# Substitutions in a minibinder against a Lactiplantibacillus ASCH domain-containing protein

Target, an ASCH domain-containing protein from Lactiplantibacillus: MPTIKDYYLPKRPTLLFSLHPEPTQAIINGTKILEYRRRFFARPFQAFVYTTGDNGGIQLFLRCDQGLQLVPEQLALVGALLQHDAPTTTAAYFEGAKAGLALPITAFTTLPNIPLAQLRRQFENFVTPRSYVFLDQPDRQAQLDWLLTQPCESLTILDWRKRYAALATLLQK

Starting binder: NKKMKKLAKKIEKLMEELKKITKDDETKEILKNAEKFLKEIIKAMDKKGKKNDKTIRRYLKAMLKLLKKILKQQ

Computed backbone of the complex, before any changes:
């Protein structure tokens, strides 16, 4: 049985960030391949994802490629075309913004949900992120080391560039 | 509104041409989703007042640009 360490890239920045249950499930189902943010870490990264809500916790580890800065109508268009996002929902999210980020998800694996209560018992300084935090810093190394030992499913690879080559130029603008 | 209808017709025509010449499965899926997007935007044009016209026009122009890029890559 693999662990997260088997898929961990030691030289890649390692984040913790939050998603609601619906986008988390959409990634796991393979229907979500882009995450949209107004502002975020834009270089390639890997991340544990804290899923919010009453039954929330860490249940997802993923990799993202270079963030793509796009204007709101492009974000709404690519979201609708690649993952069936409602254009009006995307437009509302980016209202007033000149640009936003599309973060391509290139791989993911799931792990048994680690609820918030367990994370807080294990690590006194565990916080759920408002945007994101780095786990690969000294003050969080113990949290990262523990998360790396967790069992997980086989890594699912998503080569968004190969799958959506016709859109690659638009997404890199 | 008639400018937006002309733009939607231009997009439909280009999409039909692309469907005939596109061979790879990923581009075929993008075109399928583009048809869904266009149908949703046309439905929105019939329902909403002037507040949505500018937003809809920008979406249609972005779609036309994308389809032209896909054609150029063929």
């Amino acid at each position: 049985m693999p662990t997260i360490k088997d898929y961990y890239l030691p030289k890649r920045p390692t984040l913790l960030f939050s998603l609601h249950p619906e986008p988390t499930q959409a990634i796991i189902n393979g229907t979500k391949i882009l995450e949209y943010r107004r502002r975020f870490f834009a270089r390639p990264f890997q991340a544990f994802v804290y899923t919010t809500g009453d039954n929330g916790g860490i249940q997802l580890f993923l990799r993202c490629d270079q963030g793509l800065q796009l204007v709101p109508e492009q974000l709404a268009l690519v979201g609708a075309l690649l993952q069936h996002d409602a254009p009006t929902t995307t437009a509302a999210y980016f209202e007033g913004a000149k640009a936003g980020l599309a973060l391509p998800i290139t791989a993911f694996t799931t792990l048994p949900n680690i609820p918030l209560a367990q994370l807080r018992r294990q690590f006194e300084n565990f916080v759920t992120p408002r945007s994101y935090v780095f786990l690969d810093q000294p003050d969080r190394q113990a949290q990262l080391d523990w998360l790396l030992t967790q069992p997980c499913e086989s890594l699912t690879i998503l080569d968004w560039r190969k799958r959506y080559a016709a859109l690659a130029t638009l997404l890199q603008k | 509104n008639k400018k937006m209808k002309k733009l939607a017709k231009k997009i439909e025509k280009l999409m039909e041409e692309l469907k005939k010449i596109t061979k790879d499965d990923e581009t075929k899926e993008i075109l399928k989703n583009a048809e869904k997007f266009l149908k949703e935007i046309i439905k929105a044009m019939d329902k909403k007042g002037k507040k949505n016209d500018k937003t809809i026009r920008r979406y249609l122009k972005a779609m036309l640009k994308l389809l032209k890029k896909i054609l150029k890559q063929q």

All structures and binding outcomes below were predicted by computation, and none is an experimental finding.

## 1. E26M, I30E, E40D

Checked in silico, E26M, I30E and E40D together looked like a downgrade from the starting design, which served as the first reference. All three sat in binder helix 2. I30 had packed against target L167, while E26 had only grazed target K162, R163 and Y164, and E40 had grazed P87.

The variant could not be placed on the target with confidence. Putting a carboxylate beside a leucine was a plausible cost, though the three effects could not be separated. The reference stayed.

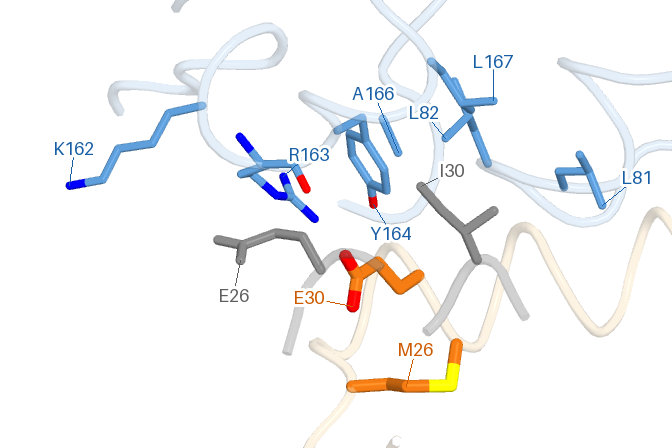
I30E and E26M laid onto the earlier pose near target L81, K162, R163 and L167, with old side chains gray, new ones orange and target residues blue. Throughout, dashed lines are the polar contacts of just the one model drawn; a bond that most other predictions lack is treated as absent in the text.

## 2. I30V, F37Y, L66D

Prediction: I30V, F37Y and L66D in the binder weakened binding. F37, in helix 2, had rested on target L77, A80 and P87. L66, in helix 3, had met target L77, L167 and L170, with I30 also on L167.

No reliable pose emerged. Aspartate among three leucines seemed the likeliest problem, since burying an unpaired charge is costly, but the shorter valine or the tyrosine hydroxyl may have contributed. None was kept.

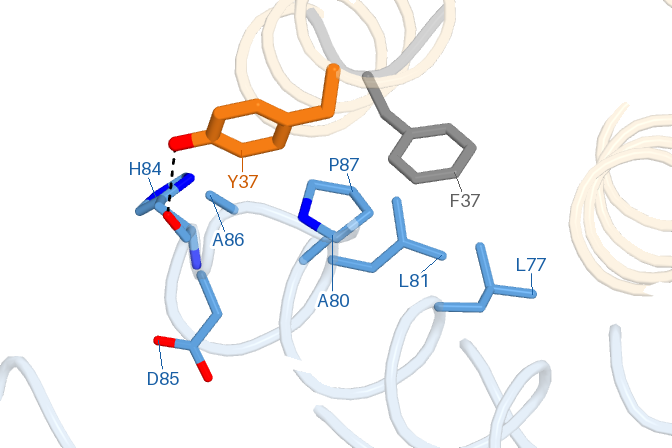
F37Y with target L77, A80, L81, H84 and P87.

## 3. E26D, T27R, F37I

For this binder, E26D, T27R and F37I together were predicted to be about neutral. I37 kept the phenylalanine's contacts with target A80 and P87 and exchanged L77 for L81. Binder Y59 meanwhile moved from target E73 to L77, perhaps compensating.

Earlier in helix 2, D26 brushed target K162 and A166, and R27 brushed A166 and T169, both remaining as peripheral as their predecessors. An aliphatic side chain thus appeared tolerable at 37 in this combination. The reference was unchanged.

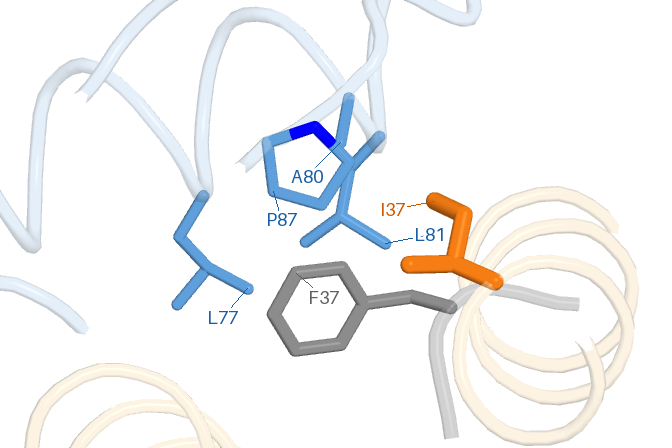
F37I with target L77, A80, L81 and P87.

## 4. F37Y, R58N, Y59K

Following F37Y, R58N and Y59K, the target was expected to be bound less well than by the reference. In binder helix 3, R58 had formed a salt bridge with target E73, and Y59 had covered E73, A76, P87 and A91.

The variant had no dependable pose and was dropped. Asparagine removed the charge pair, while lysine and tyrosine added polarity over a mostly nonpolar patch. F37Y had now appeared in two unfavorable combinations, but never alone.

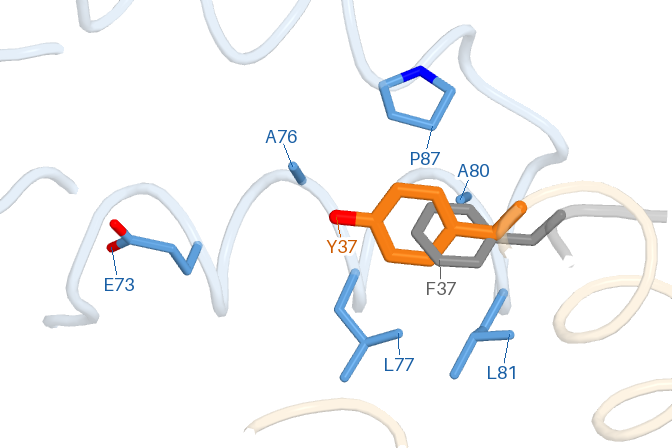
F37Y with target E73, A76, L77, A80, L81 and P87.

## 5. F37D, Y59F, M63V

F37D, Y59F and M63V, checked in silico, came out below the reference. Binder F37 and M63, on helices 2 and 3, had both packed against target L77.

The binding position became uncertain. Aspartate probably suited the nonpolar surface under 37 poorly, and valine had less reach than methionine. The mild Y59F substitution could not be judged in this company, and all three were discarded.

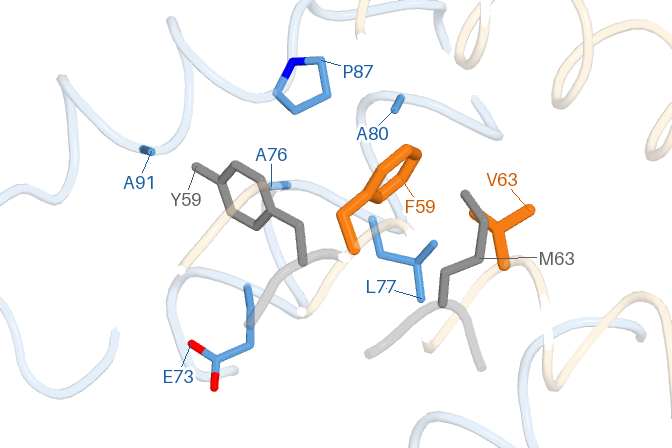
Y59F and M63V with target E73, A76, L77, P87 and A91.

## 6. Y59M

Prediction: Y59M in the binder strengthened binding by a large margin. Methionine retained the packing on target E73, A76 and P87 but no longer touched A91. The salt bridge from binder R58 to E73 also disappeared.

These losses did not explain the gain. A flexible side chain may have settled more easily here, given the neighboring residues of this design. The salt bridge, at least, seemed dispensable. The variant became the reference.

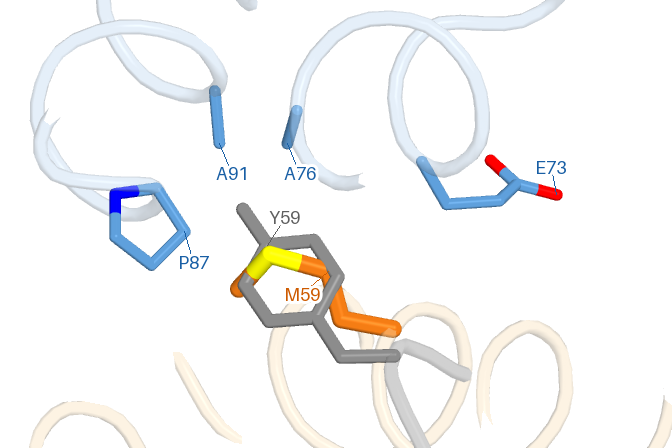
Y59M with target E73, A76, P87 and A91.

## 7. A62V

For this binder, A62V was predicted to hinder binding. The alanine, in helix 3, had packed against target E73, whereas valine only skimmed E73, Q74 and L77. Binder M59 lost its contact with target A76, although the R58 salt bridge returned.

With these neighbors, the branched side chain may have held the helix slightly away from the target. The reference kept A62.

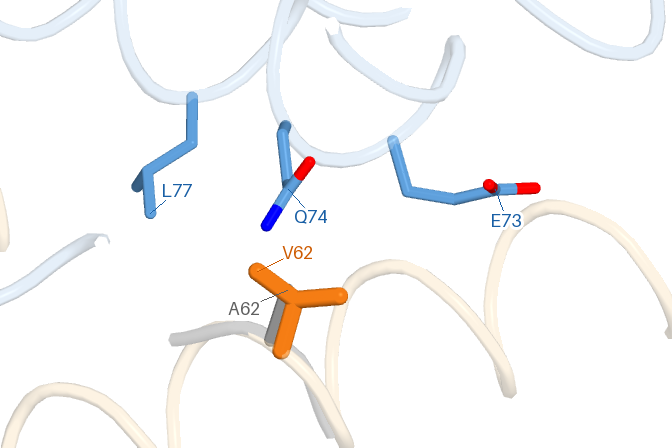
A62V with target E73, Q74 and L77.

## 8. M59Y, A62V, L66F

Following M59Y, A62V and L66F, modelled binding was better than that of the reference. F66 kept the leucine's contacts with target L77 and L170 and traded L167 for L81. V62 now packed on target E73 and Q74, while the restored Y59 packed only on E73.

Binder F37 gained target A76, and R58 paired with E73 again. Binder N33 lost its packing and backbone hydrogen bond to target L81, and I70 lost L170.

An aromatic ring among leucines was a reasonable source of the gain, but it was not isolated. A62V had been unfavorable alone, and M59Y reversed an earlier improvement, so these helix 3 positions appeared to depend on one another. All three were carried forward.

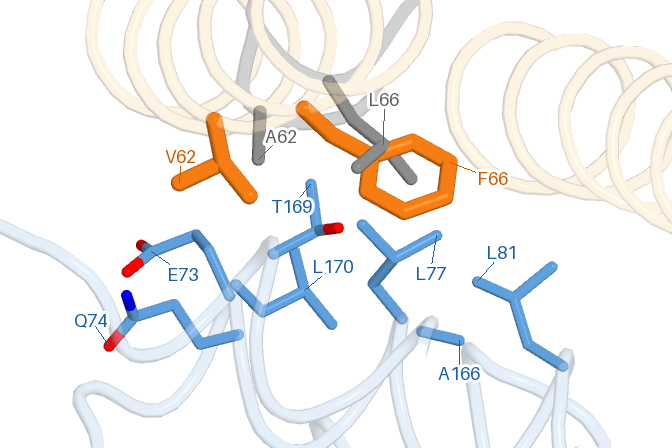
L66F and A62V with target E73, Q74, L77, L81 and L170.

## 9. A44Y, R58Y, V62A

Checked in silico, A44Y, R58Y and V62A looked like a large downgrade, and the pose shifted. A44, in helix 2, had grazed target T88, but Y44 found no stable partner. Y58 packed on target E73 and L77 without the salt bridge, and A62 touched L77 instead of E73 and Q74.

Binder E40 and I41 both left target P87, and F37 left A76. Binder D24 and E26 formed salt bridges with target K162 and R163, respectively, though E26 also approached the like-charged D159. The new charge pairs apparently did not repay the lost packing. The reference stayed.

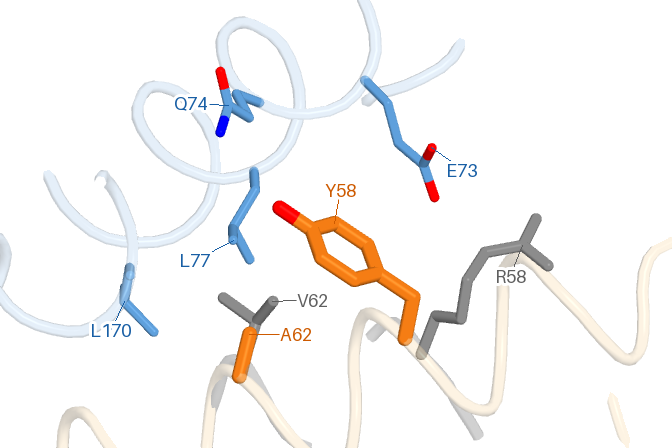
V62A and R58Y near target E73, Q74, L77 and L170, with the old binder laid onto the new pose.

## 10. E40M, I41Y, Y59R

Prediction: E40M, I41Y and Y59R in the binder greatly weakened binding. E40 and I41, in helix 2, had both packed against target P87, and Y59 had lain against E73.

No trustworthy pose was obtained. Arginine might in principle have paired with E73, but it also brought charge near a nonpolar patch, and tyrosine at 41 may have crowded P87. The cause remained unresolved, and nothing was kept.

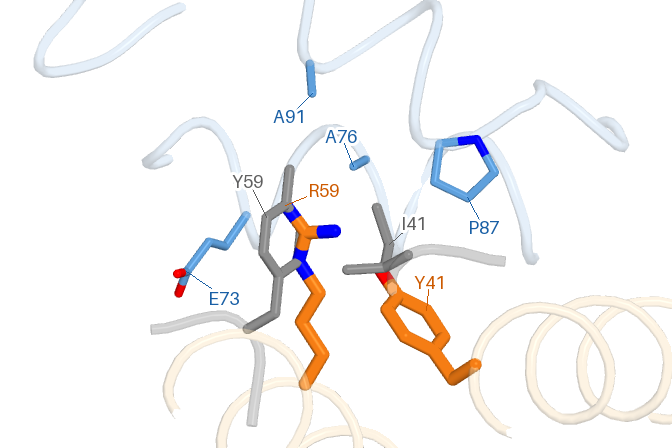
Y59R and I41Y with target E73, A76, P87 and A91.

## 11. N33D, F37M, R58E

For this binder, N33D, F37M and R58E were predicted to hinder binding severely. N33, in helix 2, had lightly touched target L81 and H84. F37 had spanned target A76, L77, A80 and P87, and R58 had paired with E73.

The complex could not be modelled with confidence. Glutamate at 58 probably turned attraction to E73 into repulsion. Aspartate also lacked the hydrogen-bond donor of asparagine, and methionine lacked the broad face of phenylalanine. The reference was retained.

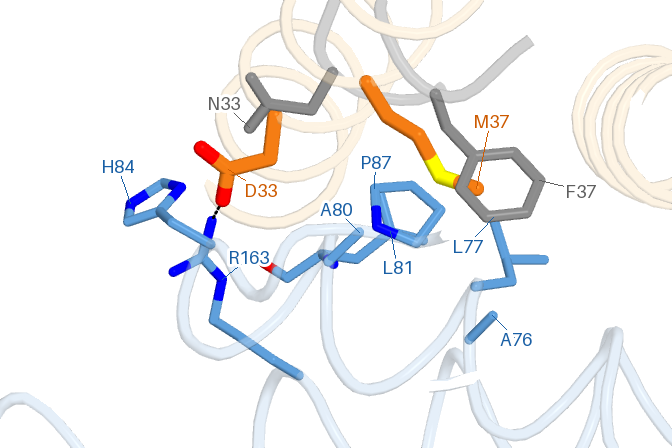
F37M and N33D with target A76, L77, A80, L81, H84 and P87.

## 12. K51L

Following K51L, the target was expected to be bound better than by the reference. K51, in the binder loop between helices 2 and 3, had made no lasting target contact. Leucine packed against target P87 and T88. Binder N33 also regained its hydrogen bond to the backbone of target L81 and packed on L81 and H84.

This single substitution suggested that a nonpolar side chain in the loop could usefully extend the interface over the proline ring and the threonine. The variant became the reference.

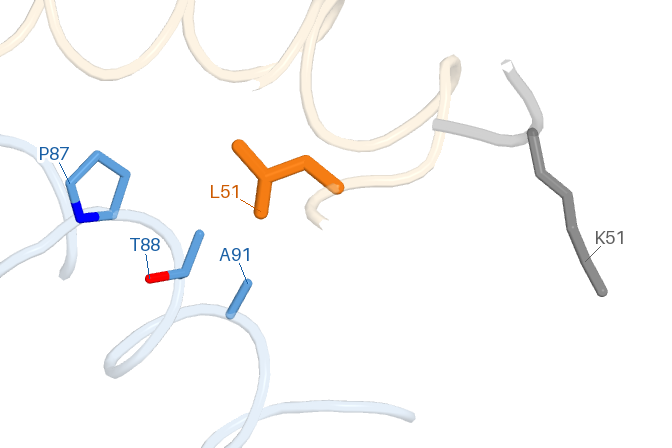
K51L near target P87, T88 and A91, with the old binder laid onto the new pose.

## 13. F37W, V62L, I70N

An in silico check of F37W, V62L and I70N indicated a steep downgrade. W37 retained only target L77, giving up A76, A80 and P87. L62 kept target E73 and exchanged L77 for Q74 and L170. In helix 3, N70 replaced packing on target T169 with a hydrogen bond to the A166 backbone.

Binder E40 and I41 lost target P87 again, and I30 moved from L81 to L167. Binder E26 gained R163, and M63 gained L81. The larger side chains may have pried helix 2 away from P87. None was adopted.

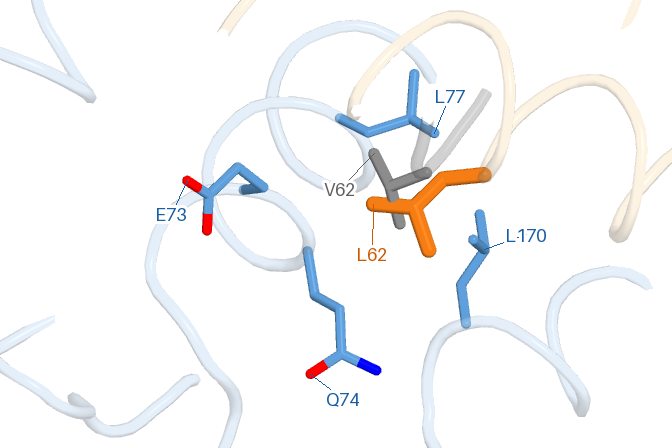
V62L with target E73, Q74, L77 and L170.

## 14. K69N

Prediction: K69N in the binder left binding about as it was. K69, late in helix 3, had packed on target T169 and Q172 and hydrogen-bonded to the backbones of L170 and Q172. Asparagine bonded to the backbones of T169 and Q172 and still packed on Q172.

Binder K65 gained target K173, while N33 lost H84. Either side chain seemed able to satisfy the backbone near the target's C-terminus, so the positive charge appeared optional. The reference kept K69.

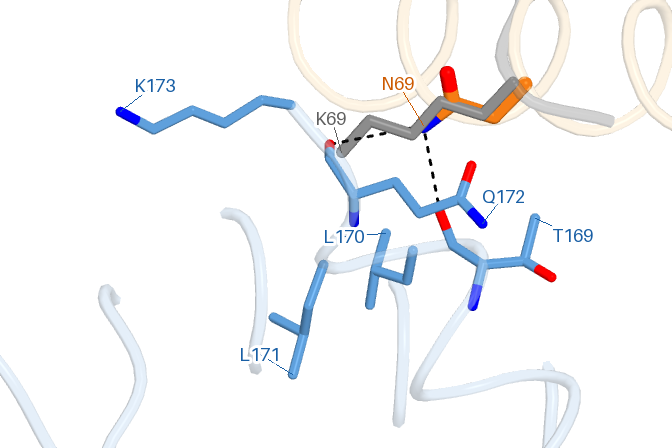
K69N with target T169, L170, Q172 and K173.

## 15. E26Y, R58K, K69N

For this binder, E26Y, R58K and K69N were predicted to help binding. Y26 gave up the glutamate's salt bridge with target K162 but still packed against it, plausibly laying its ring along the lysine's carbon chain. K58 packed on target E73, as R58 had in the reference. N69 repeated its previous contacts, and binder K65 again reached K173.

Because K69N alone had been neutral, the gain probably involved E26Y, R58K or the combination, though the contacts did not settle which. All three were kept.

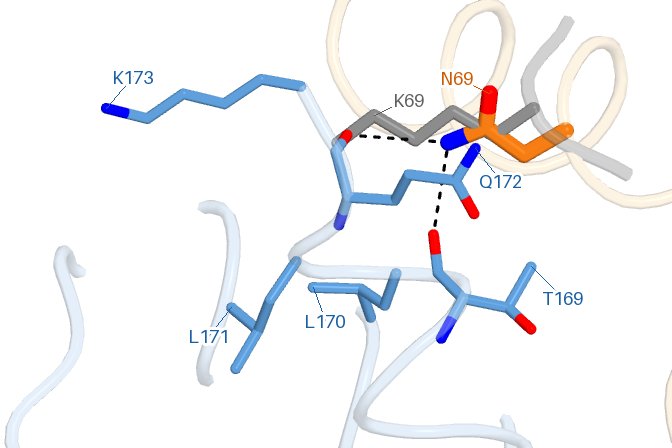
K69N with target T169, L170, Q172 and K173.

## Best design and the target's preferences

Variant 15 was the best overall, with a confidently modelled interface and predicted binding far better than at the start. It carried E26Y, K51L, R58K, A62V, L66F and K69N.

Final binder: NKKMKKLAKKIEKLMEELKKITKDDYTKEILKNAEKFLKEIIKAMDKKGKLNDKTIRKYLKVMLKFLKNILKQQ

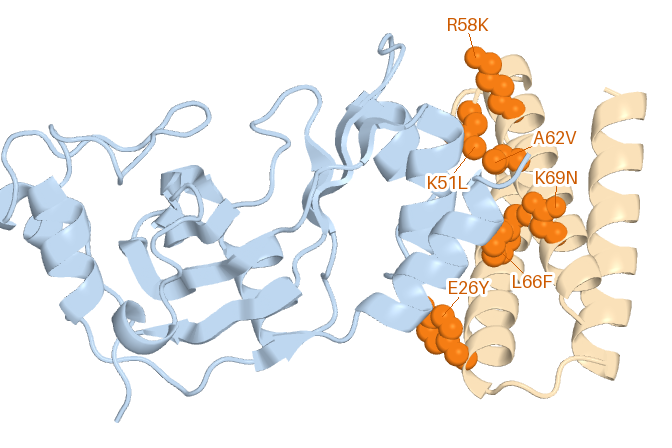
The final complex, with the target pale blue, the binder pale orange and the side chains that differ from the start as orange spheres.

The predictions favored a nonpolar center, with binder F37 over target A76, L77, A80 and P87, and F66 against L77, L81, T169 and L170, supported by I30 and I70. They also favored covering target P87 with binder E40, I41 and L51. Leucine at 51 and methionine at 59 were the only gains isolated by single substitutions. Positions 59, 62 and 66 were best chosen together, since Y59 with V62 and F66 surpassed M59 with A62 and L66.

At the edges, the modelled interface suited hydrogen-bond donors at binder 33 and 69 for the target backbone, lysine or arginine at 58 beside target E73, and tyrosine at 26 against K162. Extra salt bridges did not reliably improve predicted binding.

The predictions argued against acidic residues at binder 30, 37, 58 and 66, basic residues at 59, and tyrosine or tryptophan at 37, although each was seen only alongside other substitutions. They also disfavored combinations that pulled binder helix 2 away from target P87.